# A nanobody interface on Holliday junction resolvase

A glutamate on a helix stood out at this site on the Holliday junction resolvase from Mycobacteriales: three residues of the starting nanobody converged on it. All structures and binding outcomes described here were computed, and none was measured in an assay.

Target sequence: MRSVFVPGVPAPQGSKSFKGRRGGKAILIESSKAVGPWRERVALAAHSNAPGLSDGPVGIDLTFILPRPKSTPKRKPTPPATKRPDIDKLARAILDALTGVWFTDDSTVIDLRATKRIAEPDETTGVLITIKERTND

Starting nanobody: EVQLVESGGGLVQPGGSLRLSCAASGFLFSVYVMSWVRQAPGKGLEWIGRIKLAGSTDYNPSLQSLVTISRDNSKNTLYLQMNSLRAEDTATYYCARNGQGRTGEIDYWGQGTTVTVSS

Modelled complex:
């Protein structure tokens, strides 16, 4: 079982957009500029701080801590994270970043639990990622 | 912007050796799988191999004894060592970045460097 906290502003994995053709081939690019750097940050943190590549079935637990809206002052209760980004797109970005880093293929993730919430006052935004091996014992 | 710039190509005699370099910029090099691909004149693309984050490699079985891929993350540089070169190894050699995620598709290519093996 390994955990890492990755500070930053979690970014969602979006659909890649058709850009056009070059030499008769379709070119696809990411539709969000923030997700590439975010996935790089996640991969670096996992590889550097909790290295290990699992071949067998794994469980993944994700807690996303999103920035507090400017409309929610420190003294008000923290609202639920009911706006974008969508939790499944946040999770997709993490699984893509961890492929080849913590597991060889994300098809071996047989248990995925994800939550998202707004940061408490003065809480660092980011994601807490936990991996558990699900074979034997 | 992502840039991959190959160098080290040129004319080499049969039986000779050559080391190609690829200078990478515009992305965090150390967290990407990197590939080498070649294309002989009038032929299709041929995958040579890849190097993963921890330095382990996968090679095209037909080329495995002739090539060695390495990386220097402190210099953002990918290398291809080729030995015992033959005329059939004449090709344009491309540095390529594998995208993050399940498929590991190549998402960026260099312009290539040409290797000519001739007497």
């Amino acid at each position: 079982m390994r955990s890492v906290f990755v500070p930053g502003v979690p970014a969602p994995q979006g659909s890649k957009s058709f850009k056009g053709r070059r030499g008769g081939k379709a070119i696809l690019i990411e539709s969000s500029k923030a997700v590439g750097p975010w996935r790089e940050r996640v991969a670096l943190a996992a590889h550097s701080n909790a290295p290990g590549l699992s071949d067998g079935p794994v469980g993944i637990d994700l807690t996303f801590i999103l920035p507090r809206p400017k409309s929610t002052p420190k003294r008000k209760p923290t609202p639920p994270a009911t706006k974008r980004p969508d939790i499944d797109k946040l999770a997709r970005a993490i699984l893509d970043a961890l492929t080849g880093v913590w597991f060889t293929d994300d098809s071996t993730v047989i248990d995925l639990r994800a939550t998202k919430r707004i940061a408490e006052p003065d809480e660092t935004t980011g994601v807490l990622i936990t991996i558990k091996e699900r074979t034997n014992d | 912007e992502v840039q991959l710039v190959e160098s080290g190509g040129g004319l080499v005699q049969p039986g000779g050796s050559l080391r190609l370099s690829c200078a990478a910029s515009g992305f965090l090099f150390s967290v990407y799988v990197m590939s080498w691909v070649r294309q002989a004149p009038g032929k299709g693309l041929e995958w040579i191999g890849r190097i993963k984050l921890a330095g382990s490699t996968d090679y095209n079985p037909s080329l495995q004894s002739l090539v060695t891929i390495s990386r220097d993350n402190s210099k953002n540089t990918l290398y291809l060592q080729m030995n015992s070169l033959r005329a059939e190894d004449t090709a344009t050699y491309y540095c390529a970045r594998n995208g993050q995620g399940r498929t590991g598709e190549i998402d960026y290519w260099g312009q290539g460097t040409t290797v000519t093996v001739s007497s």

Numbering runs sequentially along each chain, without an antibody scheme. That glutamate, target E40, met L28, V31 and Y32 of the nanobody's CDR1. CDR2 reached target H47, and CDR3 met target R39, D96, D105 and D106. Each design was made from, and compared with, the best design so far, called the template.

## CDR1 and CDR3 around target E40, R39 and D96

L28Y, in CDR1, left predicted binding essentially unchanged and was not kept. Like leucine, the tyrosine lay against target E40 and L44 and hydrogen-bonded to E40 through its backbone. The pose shifted, and binder V31 traded its contact with target E40 for one with H47. The ring apparently offered no net benefit.

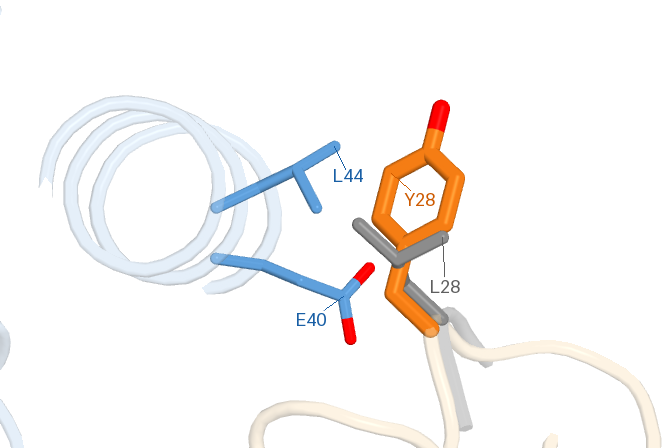
L28Y beside target E40 and L44, with the old side chain in gray, the new one in orange and target residues in blue. Throughout, dashed lines are the polar contacts of just the one model drawn; the text goes by what most predictions agree on, which may be fewer bonds.

Q100Y, in CDR3, ranked far worse than the template. The glutamine had rested against target R39 and hydrogen-bonded to it, whereas the tyrosine design could not be placed reliably. A rigid ring may be a poor substitute for a slender, flexible amide beside this arginine.

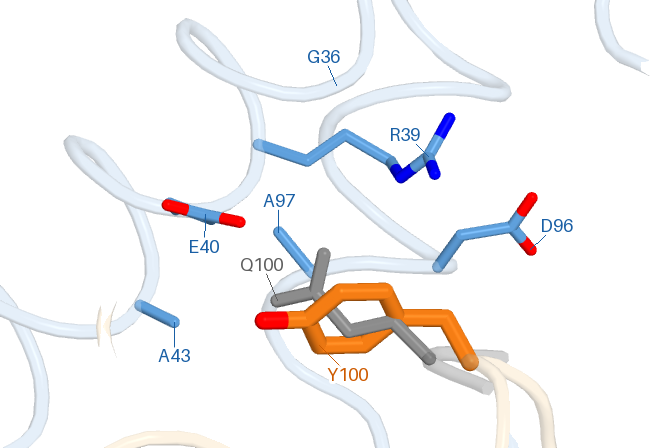
Q100Y laid onto the template's pose, near target R39, E40, D96 and A97.

With L28W in CDR1, the modelled interaction got much weaker. Leucine had fitted against target E40 and L44, but no dependable pose emerged for tryptophan. Since tyrosine had been tolerated, the larger double ring may have exceeded the room available.

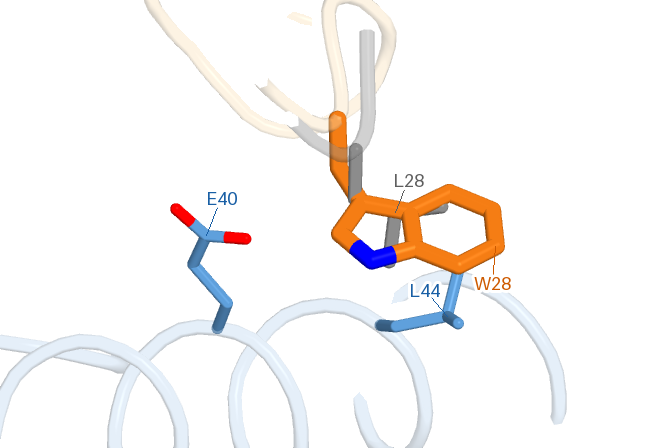
L28W with target E40 and L44.

The CDR3 edit G101Y came out far behind in the prediction. Glycine had formed a backbone-to-backbone hydrogen bond with target D96, and the new design's position was uncertain. Glycine allows close approach and unusual backbone angles, either of which a tyrosine could have prevented.

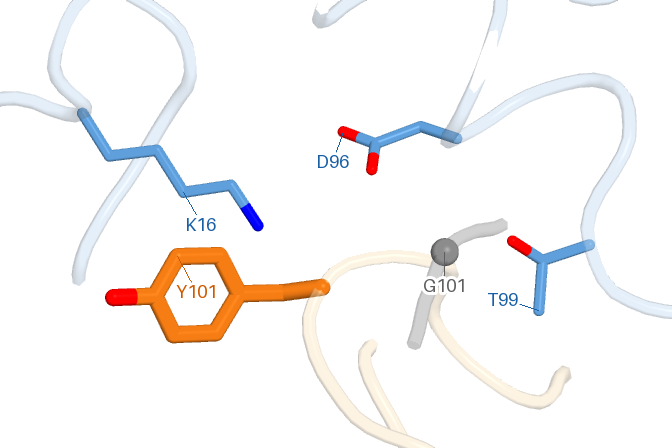
G101Y overlaid on the template's pose, with target K16, D96 and T99.

Q100F greatly reduced predicted binding. Phenylalanine has no polar group to reproduce glutamine's hydrogen bond with target R39, and the complex had no well-defined arrangement. Its resemblance to the tyrosine result suggested that the ring suited this position poorly, with or without a hydroxyl.

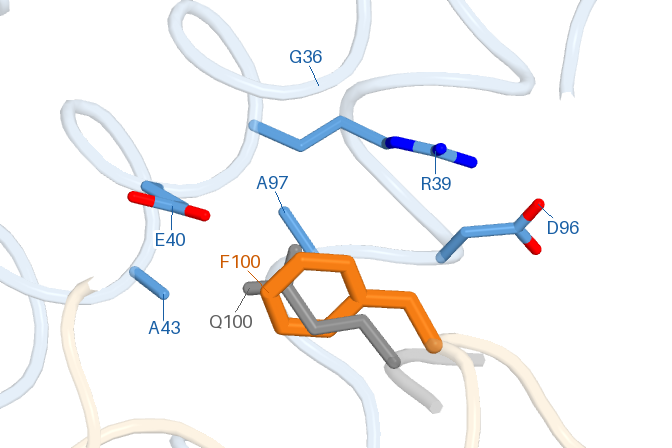
Q100F among target R39, E40, A43 and D96.

## The loops facing target L44, H47 and the aspartates

L53T, in CDR2, was computed to be strongly unfavorable. The binder's leucine had leaned on target H47, and threonine gave no trustworthy pose. Being shorter, more polar and branched near the backbone, it probably could not supply the same nonpolar surface.

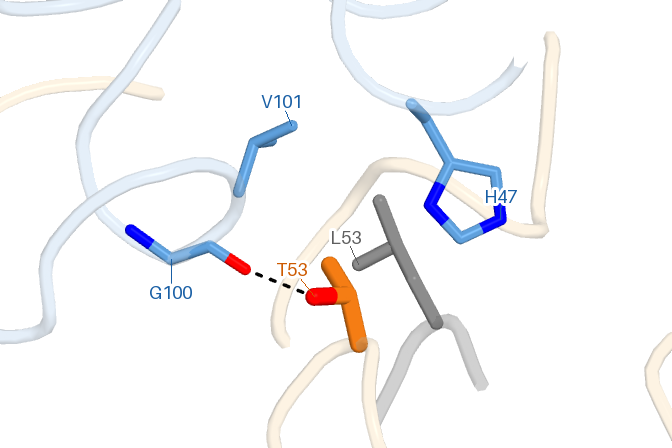
Binder L53T near target H47, G100 and V101.

G101N ranked far worse. The backbone bond to target D96 could not be assessed, because the design's placement was unresolved. Asparagine is much smaller than tyrosine and often stands in for glycine in turns, so even a modest side chain seemed to be too much here.

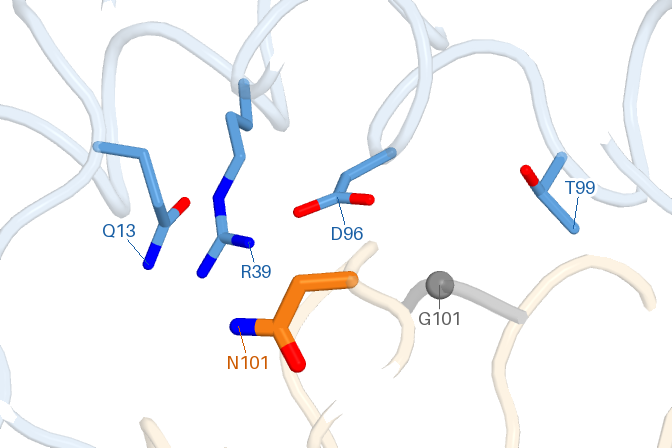
G101N with target Q13, R39, D96 and T99.

R102Y, in CDR3, made the modelled interaction much weaker. Arginine had formed salt bridges with target D105 and D106, while the tyrosine design lacked a reliable pose. Removing the positive charge opposite two neighboring carboxylates was the likely cost.

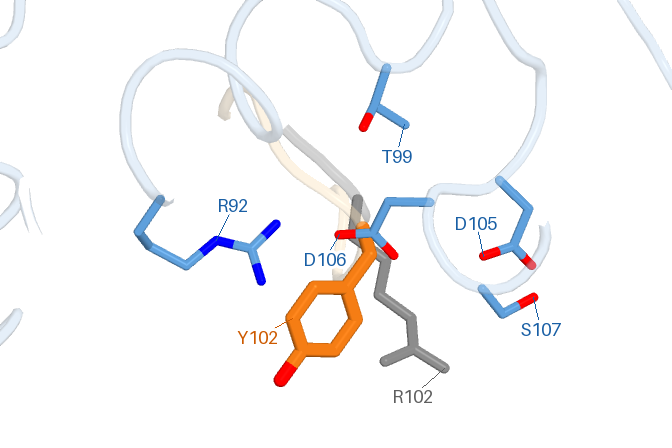
R102Y near target D105, D106 and S107.

Predicted binding fell sharply with Q100H. Histidine can form hydrogen bonds, yet no credible pose showed it taking over glutamine's contact with target R39. Together with the other two rings, this suggested that shape and flexibility mattered as well as polarity.

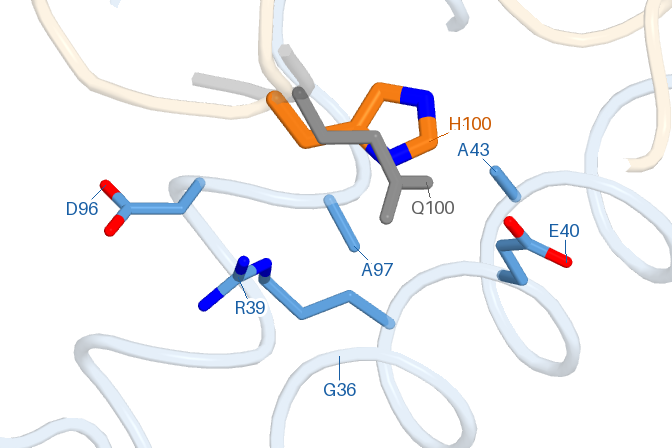
Q100H beside target R39, E40, D96 and A97.

V31I, in CDR1, came out behind the template. Valine had nestled among target E40, A43 and L44, and the isoleucine design could not be positioned with confidence. One extra carbon may have crowded a close fit against the helix. The starting design was still the template.

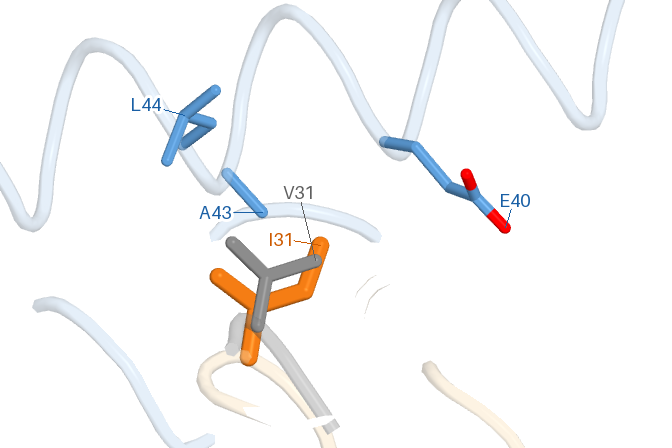
V31I against target E40, A43 and L44.

## CDR2 and the target loops near H47

A54Y, in CDR2, greatly improved predicted binding, and this design became the template. Alanine had made no steady contact. Tyrosine lay against target H47, P51, G52, L53 and V101, and hydrogen-bonded to the backbones of target G52 and V101. The pose shifted, and binder V31 lost its contact with target E40. The gain plausibly came from a ring covering unused, largely nonpolar surface while its hydroxyl found backbone partners in the loops.

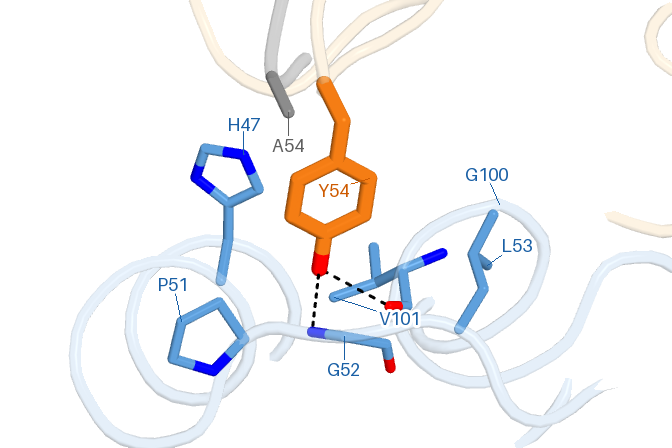
A54Y with target H47, P51, G52, L53 and V101.

## CDR1 along the helix and CDR3 at the charged patch

Y32F, in CDR1, ranked about level with the template, so tyrosine was retained. Phenylalanine still touched target E40 but lost the hydrogen bond to it. That bond seemed to contribute little overall, perhaps because water can serve an exposed carboxylate equally well.

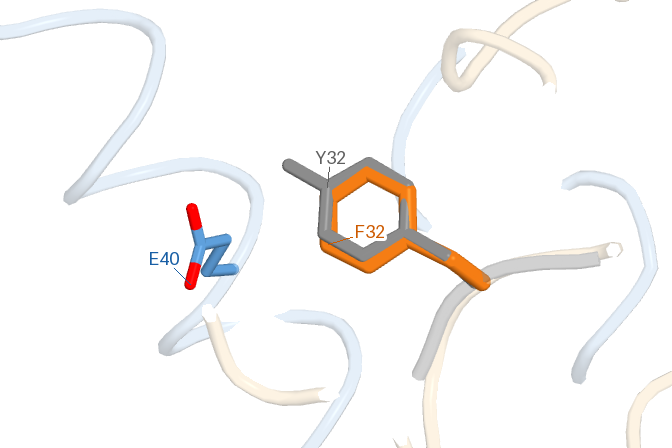
Y32F next to target E40.

With L28A, the modelled interaction got stronger, and the edit was carried forward. Alanine preserved the backbone hydrogen bond to target E40 and still touched E40 and L44. Elsewhere, binder V31 gained a contact with target H47, and binder L53 moved from target H47 to V101. A large side chain thus appeared unnecessary at position 28, and a small one may have let the loops settle more comfortably.

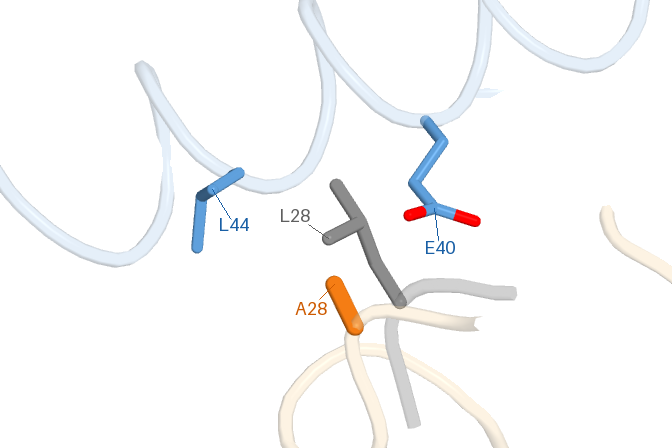
L28A beside target E40 and L44.

G101H was computed to be highly unfavorable. The backbone bond to target D96 disappeared, and histidine only grazed target K16, R39 and D96. Binder Q100 also lost its hydrogen bonds to target R39, and binder R102 lost its salt bridge to target D105. A side chain at 101 seemed to dislodge the neighboring CDR3 residues, which could also explain the tyrosine and asparagine results.

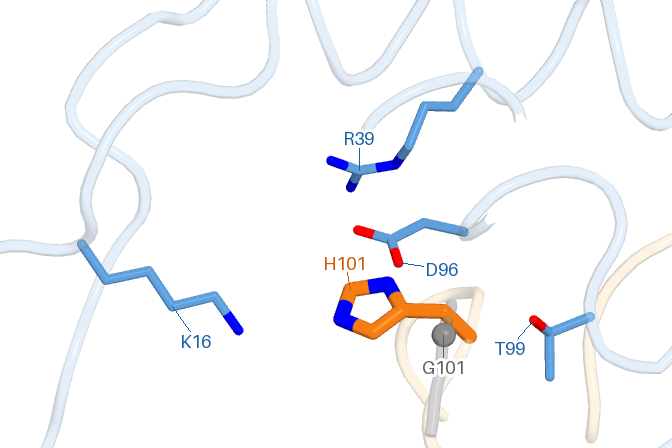
G101H near target K16, R39, D96 and T99.

R102Y, now made on the template carrying A54Y and L28A, ranked far worse. It removed the arginine that paired with target D105 and D106, and the pose was again uncertain. The gains in the other loops evidently could not make up for losing that residue.

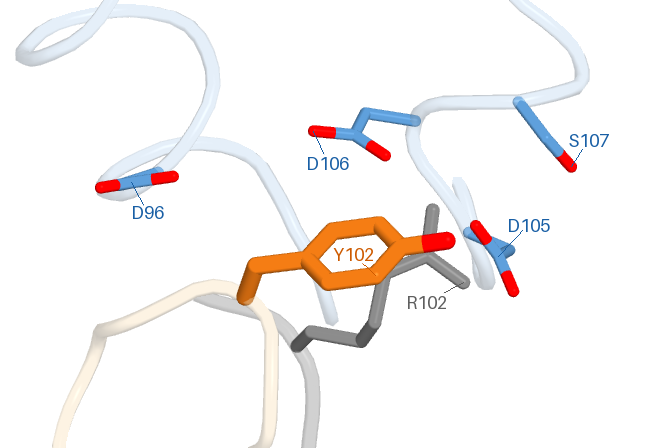
R102Y placed on the template's pose, with target D96, D105, D106 and S107.

S30I, in CDR1, came out ahead in the prediction and entered the template. Serine had only brushed target L44 and H47, whereas isoleucine rested against H47. A larger, nonpolar side chain probably turned a marginal contact with the histidine into a useful one.

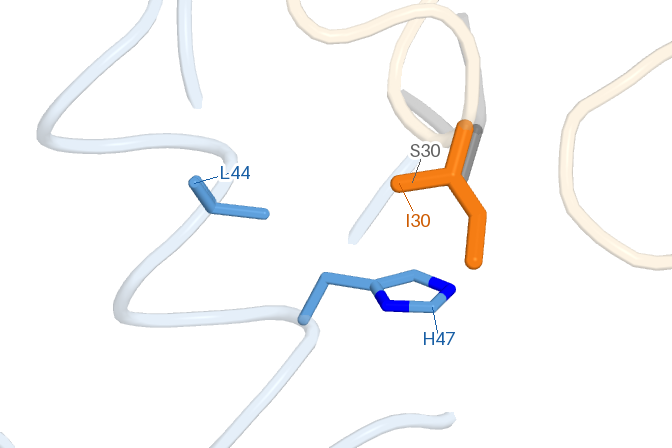
S30I with target L44 and H47.

Q100R reduced predicted binding and was not kept. Glutamine had hydrogen-bonded to both the side chain and the backbone of target R39. Arginine touched target R39 and A97 but bonded instead to the backbones of target A97 and T99. These new bonds apparently did not repay the loss of the old ones, and placing one positive charge beside another may have added a penalty.

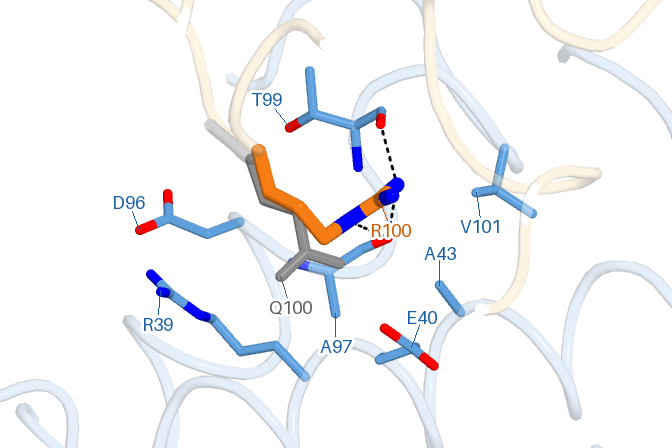
Q100R among target R39, D96, A97 and T99.

## The whole interface

The best design combined L28A, S30I and A54Y. It ranked far better than the start, and its interface was predicted with confidence. Beyond the CDRs, binder framework residues L45 and W109 touched target G23 and R22, respectively, though neither position was edited.

Final nanobody: EVQLVESGGGLVQPGGSLRLSCAASGFAFIVYVMSWVRQAPGKGLEWIGRIKLYGSTDYNPSLQSLVTISRDNSKNTLYLQMNSLRAEDTATYYCARNGQGRTGEIDYWGQGTTVTVSS

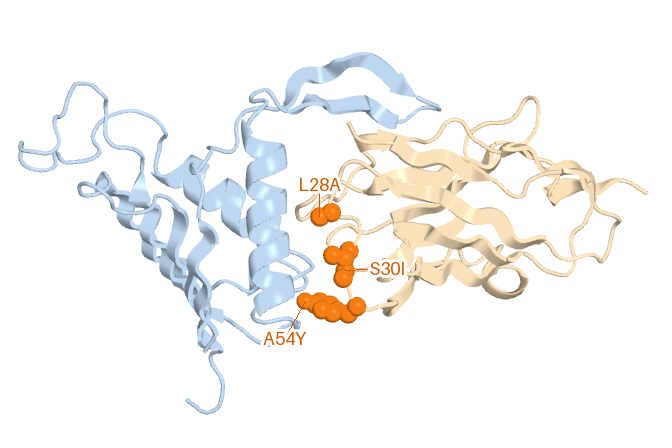
The final complex, with the target in pale blue, the binder in pale orange and the side chains changed by L28A, S30I and A54Y as orange spheres.

The predictions favored a closely fitted, polar CDR3: glutamine at 100 to hydrogen-bond with target R39, glycine at 101 to approach the backbone of target D96, and arginine at 102 to pair with target D105 and D106. In CDR2, they favored leucine at 53 and tyrosine at 54, where the ring and hydroxyl could engage the target loops around G52 and V101.

Along the helix, the preferred CDR1 had nonpolar side chains of suitable size: a small alanine at 28 with its backbone bonded to target E40, isoleucine at 30 against target H47, and valine at 31. Either tyrosine or phenylalanine served at 32.

The binder edits to avoid, according to the predictions, were rings or arginine at 100, replacement of glycine 101, an uncharged ring at 102, threonine at 53, tryptophan at 28 and extra bulk at 31.